The target was the plasmid segregation oscillating ATPase ParF, from Bacteroidota.

Target sequence: MTKIISFISRKGGTGKTTSAIHFATMLHSLGHKLVMLETDTNYTLNTLRKMELYKTGAKESAVFPIIGSEDHRVLEDIDQIKAKKLDFIVVDSAGKTTDEHIKRLSIQSDLVIVPTSLTPNDLLVTYQTVEDIKPALNENKKLKILVLPNRVHSATKIDTVKEALSELDAEILEVKVPAKNIFANFSTILAEKEFLPIAKAILAHI

Starting minibinder: GRRRRREEEDRILRELAEEYVDTTDKAKRGALDVKALNAVRRLNPNASVESILRRFRRAVRRVERERGQ

Modelled complex:
């Protein structure tokens, strides 16, 4: 059964897209069949993918698809892709969207990943994001909402991270994405090896 | 009633404002913002995030003035 994993944030700036493509490339490197949907109409990942294929000479047949969608079409696109019986659909939601679109996507998702740093602004965005997702729990009892600590200083212990995020009404993943260039940068084709523990932590909730 | 709930909200916001002023750690201040939101919305589920934060920032400024900071 195809699992739908959606990366959601109410506003941009939390590192959502970067975490989503790191996760998607890691799934692909592990041999999973997947499609990635992006709902921001700038289609940043699709554009970067085309540029990367050109620069590297890699064939489109050797990579997972990145498909441009939008808030009004994403649920229909998910239904069509599920008929292909892939392992995963990874959704990178628009960085600017409404609470209604967040709710609708969450109703169709198995996991929702909410990346956040520990800055006050990111905590407020994350609080609002979690509150926007929660109504979906009434219609989707299998949904799990997971907060992913992101852009955390490498020296910060995981217990300190959990304490800082403890007031959020969602499960806090017991991993962190360190504030390092290997995570701040990404390939749309190649996985970052150091992301494997984060990907495993997410996959443990399926 | 509503008057008693508002007075309780103000008391909680004052306590959190004192903690907020007592630290310079940005992550602790962010966690206090979320704590204020949760505490007020537990008593008043319809309160908006923006209104609670405005009230909380007011409480913080009051504490700062009282302490000469």
């Amino acid at each position: 059964m195809t699992k739908i994993i959606s990366f959601i944030s109410r506003k941009g700036g939390t590192g959502k897209t970067t975490s989503a493509i790191h996760f998607a490339t890691m799934l692909h490197s592990l041999g999973h069949k997947l499609v990635m949907l992006e709902t921001d109409t700038n289609y940043t990942l699709n554009t970067l993918r085309k540029m990367e294929l050109y620069k590297t000479g890699a064939k489109e047949s050797a990579v997972f698809p990145i498909i441009g969608s939008e808030d009004h079409r994403v649920l229909e696109d998910i239904d069509q892709i599920k008929a292909k019986k892939l392992d995963f659909i990874v959704v990178d939601s628009a960085g600017k969207t409404t609470d209604e679109h967040i709710k609708r996507l969450s109703i169709q998702s198995d996991l929702v990943i909410v990346p956040t740093s520990l800055t006050p602004n990111d905590l407020l965005v994350t609080y609002q994001t979690v509150e926007d997702i929660k109504p979906a729990l009434n219609e989707n009892k299998k949904l799990k909402i997971l907060v992913l600590p992101n852009r955390v200083h490498s020296a910060t212990k995981i217990d300190t991270v959990k304490e800082a995020l403890s007031e959020l009404d969602a499960e806090i993943l017991e991993v962190k994405v360190p504030a390092k260039n290997i995570f701040a940068n990404f390939s749309t084709i190649l996985a970052e090896k150091e992301f494997l523990p984060i990907a495993k932590a997410i996959l443990a909730h399926i | 009633g509503r008057r008693r709930r508002r007075e309780e909200e103000d008391r909680i916001l004052r306590e959190l404002a004192e903690e907020y002023v007592d630290t310079t750690d940005k992550a602790k201040r962010g966690a206090l913002d979320v704590k204020a939101l949760n505490a007020v919305r537990r008593l008043n589920p319809n309160a908006s995030v923006e209104s609670i934060l405005r009230r909380f920032r007011r409480a913080v400024r009051r504490v700062e003035r009282e302490r000469g900071q």

Every structure and outcome here was predicted by computer, and none has been tested in the laboratory.

The first candidate carried the swap E50M in the binder's third helix, and the predicted effect was negative. Neither the glutamate nor the methionine kept up any contact with the target, so the contacts did not explain the loss. The starting design remained the incumbent, the best design so far.

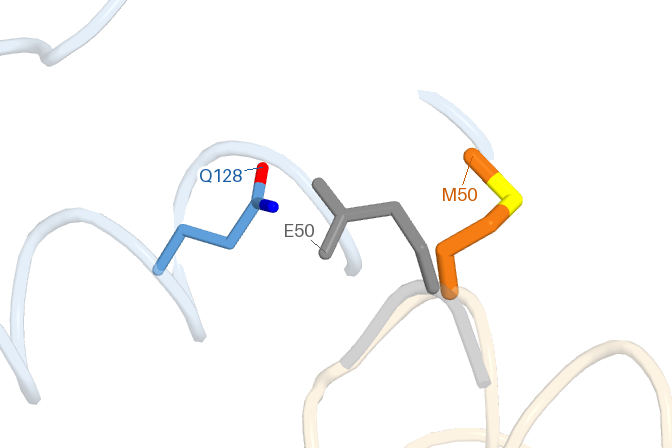
The binder's E50M swap with target Q128, showing the old side chain in gray, the new one in orange and the target residue in blue. The close-ups each come from a single predicted structure, whose polar contacts are dashed; the text counts only contacts that most of the models share.

K26R, in the binder's second helix, had a neutral predicted effect. Lysine had rested against target P120, and arginine did the same. Both are long and positively charged, with a hydrocarbon stem that can lie along a proline ring, which probably made them interchangeable here. The swap was not kept.

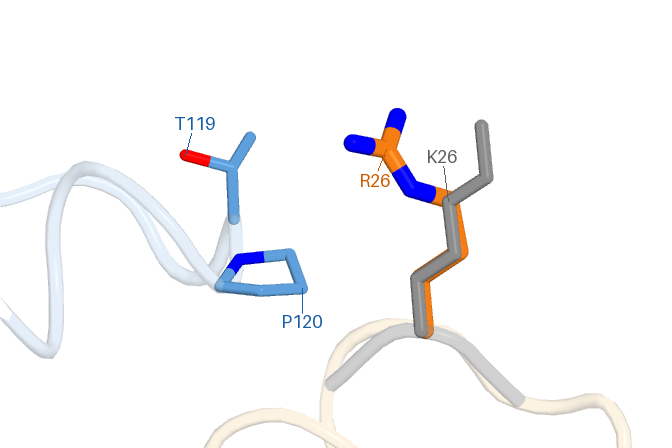
The binder's K26R swap with target T119 and P120.

Pairing K26E with D33E also left the prediction about level. Binder E26 still met target P120 and reached T119 too, while E33, a carbon longer than the aspartate, settled against target L124, which D33 had only grazed. Binder N38 gained hydrogen bonds to target Y127 and E167. These added contacts brought no overall benefit, and the incumbent stayed, although the result suggested that position 26 did not need a positive charge.

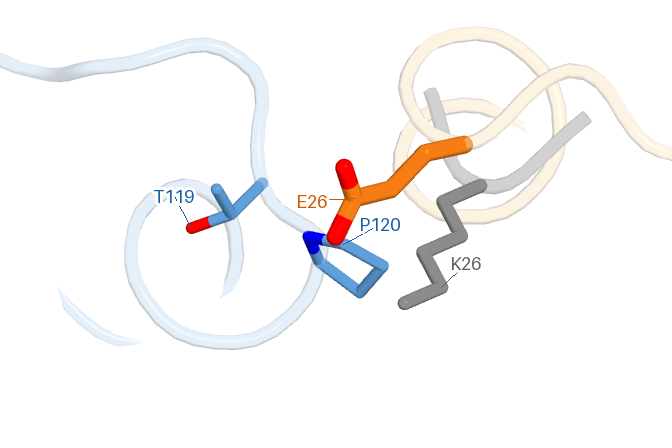
The binder's K26E swap with target T119 and P120.

For K35E, the predicted effect was strongly negative. Binder K35 had lain against target E167, and with glutamate in its place the binder could no longer be positioned reliably on the target. A likely reason was that the swap put one negative charge beside another, turning an attraction into a repulsion. The lysine was retained.

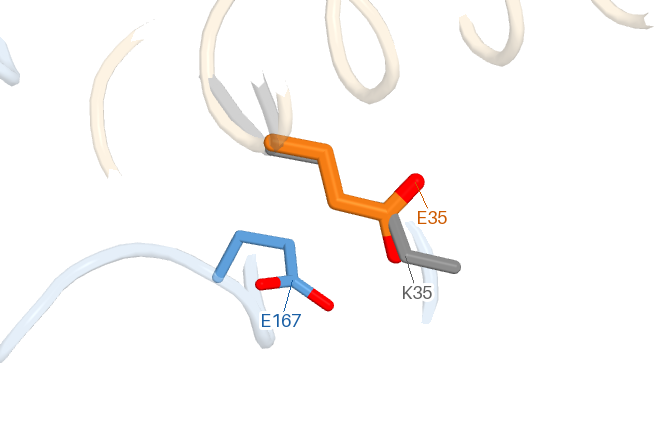
The binder's K35E swap, laid onto the incumbent's pose, with target E167.

The next candidate, L37I, was neutral in its predicted effect. Leucine and isoleucine both leaned on target Y127. They are equal in size and differ in where they branch, and the tyrosine ring seemed to accept either hydrophobic shape. The incumbent kept L37.

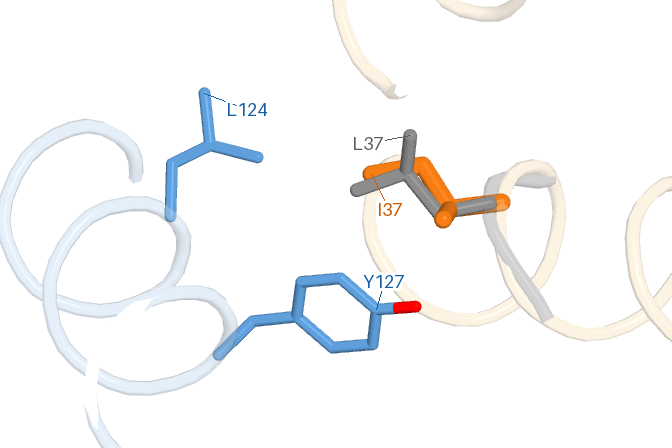
The binder's L37I swap with target L124 and Y127.

When K26E was combined with A27I, the predicted effect was positive. Binder A27 had touched target L118, and isoleucine held that contact with a much larger hydrophobic side chain, while E26 only brushed target P120, where lysine had sat more firmly. Better burial of the target's leucine was a plausible explanation, especially as the earlier candidate containing K26E had brought no gain. Still, A27I was not tested alone, so the credit belonged to the pair. This candidate became the incumbent, carrying both swaps forward.

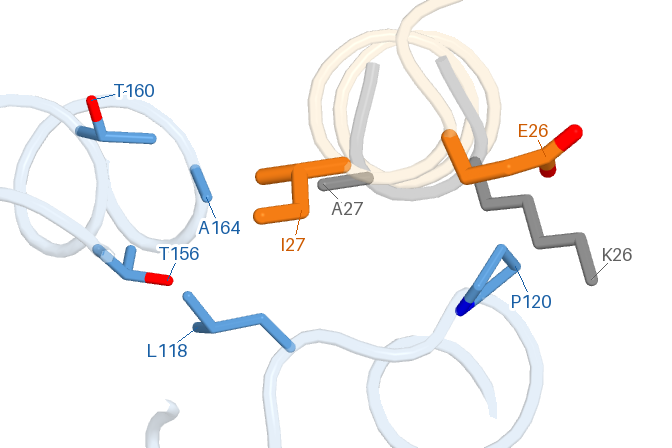
The binder's A27I and K26E swaps with target L118, P120, T156, T160 and A164.

G30P and V49A together had a strongly negative predicted effect against the new incumbent. Binder G30 had skimmed target P120 and L123, and proline pressed against L123. In the binder's third helix, A49 kept the valine's contact with target Y127 and added Q128. Binder V34 also reached target L168, and binder N38 gained a hydrogen bond to target Y127.

Those contacts gave no clear reason for the loss. Proline lacks the backbone NH needed for helical hydrogen bonding and may have strained the second helix, while alanine offers less hydrophobic surface than valine. Either could have hurt, and both were discarded.

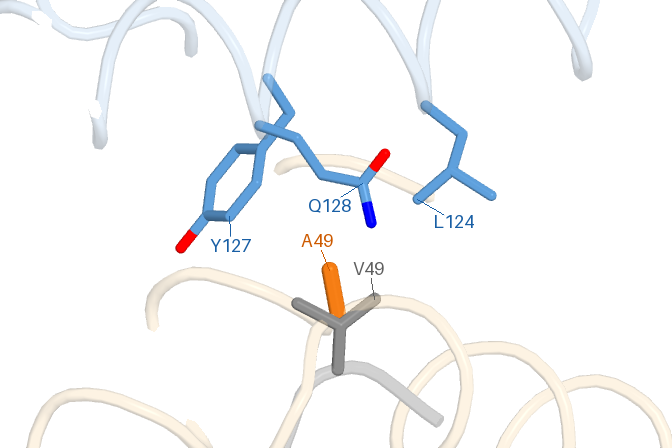
The binder's V49A swap with target L124, Y127 and Q128.

Another candidate combined E26R with G30A, and its predicted effect was negative. Arginine lost the light touch that binder E26 had on target P120, whereas alanine sat against that proline more fully than glycine had. Binder N38 gained a hydrogen bond to target E167. Both replacements of G30 had now appeared in poorer candidates, perhaps because the helix passed too close to the target to suit a side chain there. Each came with a second swap, however, so this remained a guess. The incumbent held.

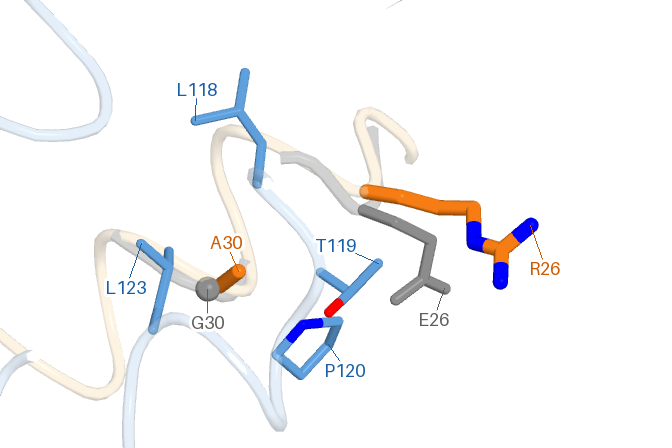
The binder's G30A and E26R swaps with target L118, T119, P120 and L123.

With I27V, the predicted effect was negligible. Valine preserved the contact with target L118, although binder A31 lost its contact with target A164. Valine branches like isoleucine but has one carbon fewer, and it apparently covered the leucine well enough. I27 stayed in place.

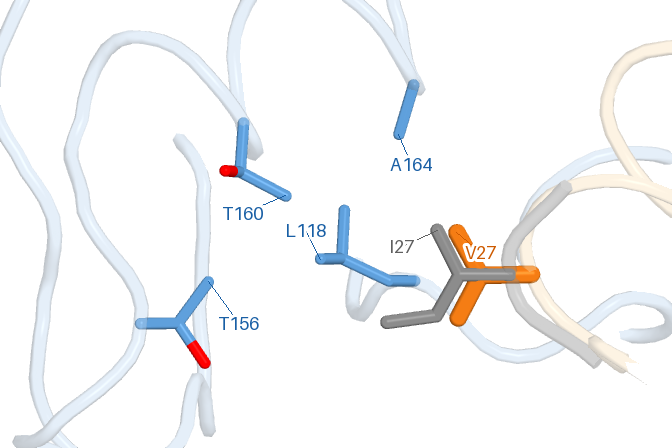
The binder's I27V swap with target L118, T156, T160 and A164.

The predicted effect of V34I with R41V was strongly negative. In the incumbent, binder V34 nestled among target L123, Y127 and E167, and binder R41 formed a hydrogen bond to Y127. The candidate had no trustworthy placement from which to read new contacts. A valine side chain at 41 could not have supplied that hydrogen bond, which offered one explanation, but a poor fit of isoleucine at 34 could not be excluded. Neither swap was adopted.

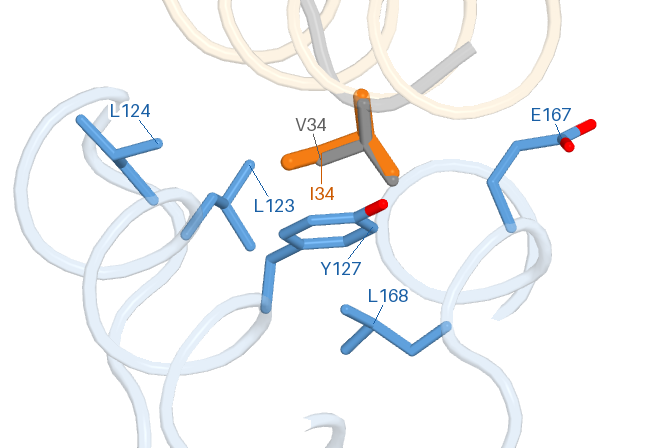
The binder's V34I swap with target L123, L124, Y127, E167 and L168.

K35Y and R41Y came next, again with a large negative predicted effect. The binder's lysine had met target E167 and its arginine had bonded to target Y127, and without them its position on the target became uncertain. Tyrosine can form hydrogen bonds, but it is uncharged and its rigid ring cannot follow the path of a flexible side chain. Lost charge or altered shape at either site might have been responsible, and the incumbent was unchanged.

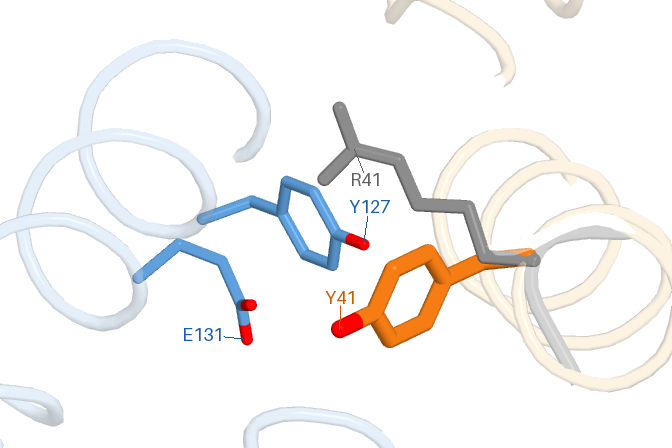
The binder's R41Y swap, laid onto the incumbent's pose, with target Y127 and E131.

Combining I27L with L37I gave a negative predicted effect. Binder L27 kept the contact with target L118 and extended to A164, binder I37 stayed against target Y127, and binder N38 gained a hydrogen bond to target E167. Nothing in these contacts accounted for the decline. Since L37I had been neutral in the starting design, position 27 may have preferred the branching of isoleucine or valine, close to the backbone, though the pair did not prove it. Both swaps were dropped.

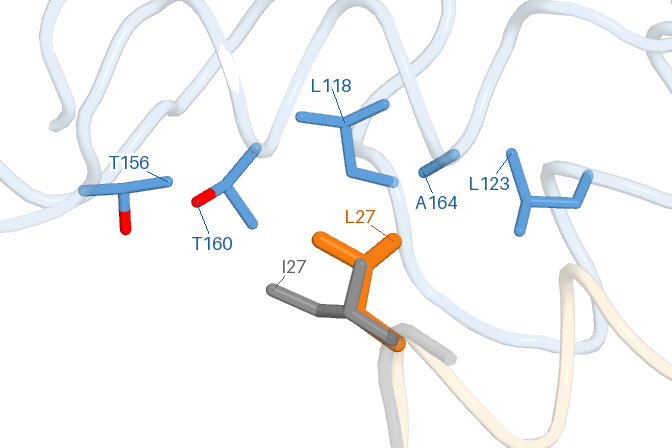
The binder's I27L swap with target L118, L123, T156, T160 and A164.

For the candidate carrying I27V and R41F, the predicted effect was sharply negative. The incumbent had set I27 against target L118 and bonded R41 to target Y127, but this variant found no dependable binding arrangement. I27V alone had been harmless in the same incumbent, so suspicion fell on R41F. The candidate was set aside.

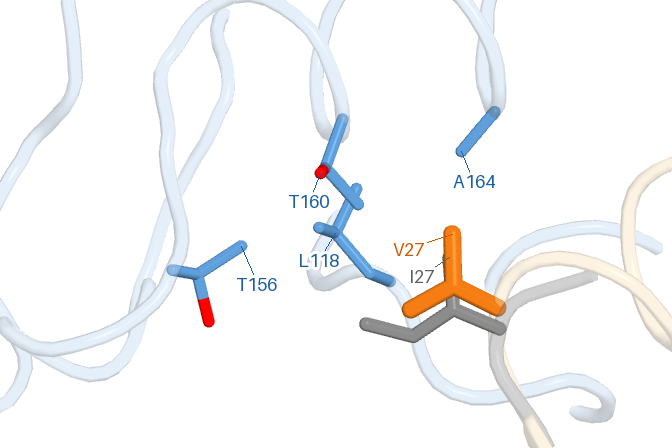
The binder's I27V swap, laid onto the incumbent's pose, with target L118, T156, T160 and A164.

R41F on its own had a strongly negative predicted effect. Replacing the arginine that bonded to target Y127 was thus enough to leave the binder's placement unresolved. Phenylalanine might look like a natural partner for a tyrosine ring, but its side chain has neither a charge nor a hydrogen bond donor. Candidates with valine, tyrosine and phenylalanine here had all fared far worse, suggesting that the site depended on arginine's combination of reach, charge and hydrogen bonding. R41 was retained.

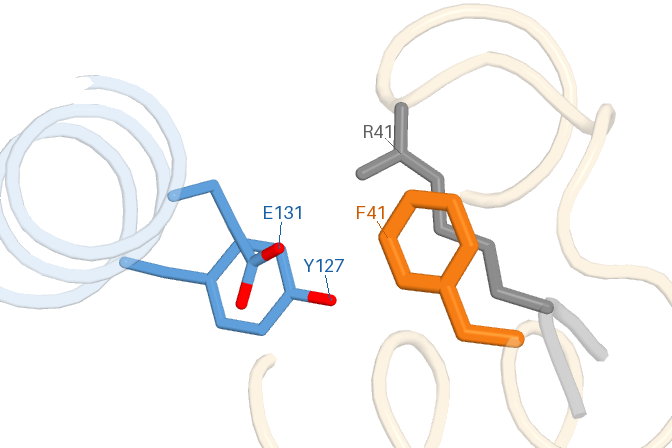
The binder's R41F swap with target Y127 and E131.

V34L had a positive predicted effect. Leucine kept the valine's contacts with target L123, Y127 and E167 and extended to L168. One helical turn away, binder N38 came to rest against target Y127 and gained hydrogen bonds to Y127 and E167. The longer side chain probably filled this largely hydrophobic hollow more completely and may have helped seat its polar neighbour, although similar N38 bonds had appeared in candidates that did not improve. This candidate became the incumbent.

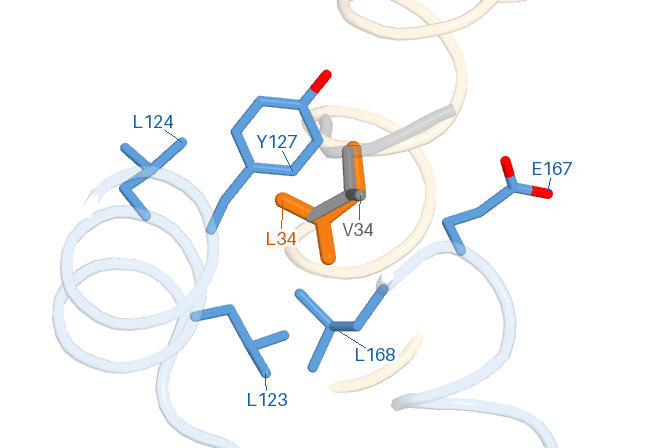
The binder's V34L swap with target L123, L124, Y127, E167 and L168.

That incumbent was the best design overall. It carried K26E, A27I and V34L, whose combined predicted effect relative to the start was strongly positive, and its interface was modelled with confidence.

Final minibinder: GRRRRREEEDRILRELAEEYVDTTDEIKRGALDLKALNAVRRLNPNASVESILRRFRRAVRRVERERGQ

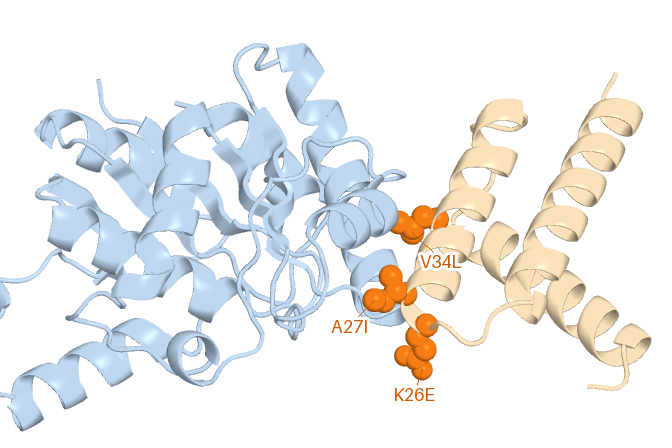
The whole final complex, with the target in pale blue, the binder in pale orange and the side chains that differ from the start as orange spheres.

Against this target, the predictions favored a binder whose second helix combined hydrophobic packing with well-placed polar groups. Binder position 27 suited isoleucine or valine against target L118, and position 34 did better with leucine than valine among target L123, Y127, E167 and L168. Position 37 accepted leucine or isoleucine against target Y127, at least in the starting design. Binder A31 met target A164, while the third helix laid V49 against target Y127 and Q128, and L53 against target L124. Binder position 26, beside target P120, appeared to tolerate either charge.

Among the binder's polar residues, the predictions most clearly favored keeping K35 beside target E167 and keeping R41, which in the final model formed a hydrogen bond to target Y127 and a salt bridge with target E131. Binder N38 linked target Y127 and E167 through hydrogen bonds, including to the E167 backbone, but was never swapped. The predictions argued against a negative charge at binder position 35 and against aromatic or small hydrophobic replacements at 41. They also disfavored methionine at 50, for reasons the contacts did not show, and, on the weaker evidence of paired swaps, proline or alanine at 30, leucine at 27 and alanine at 49.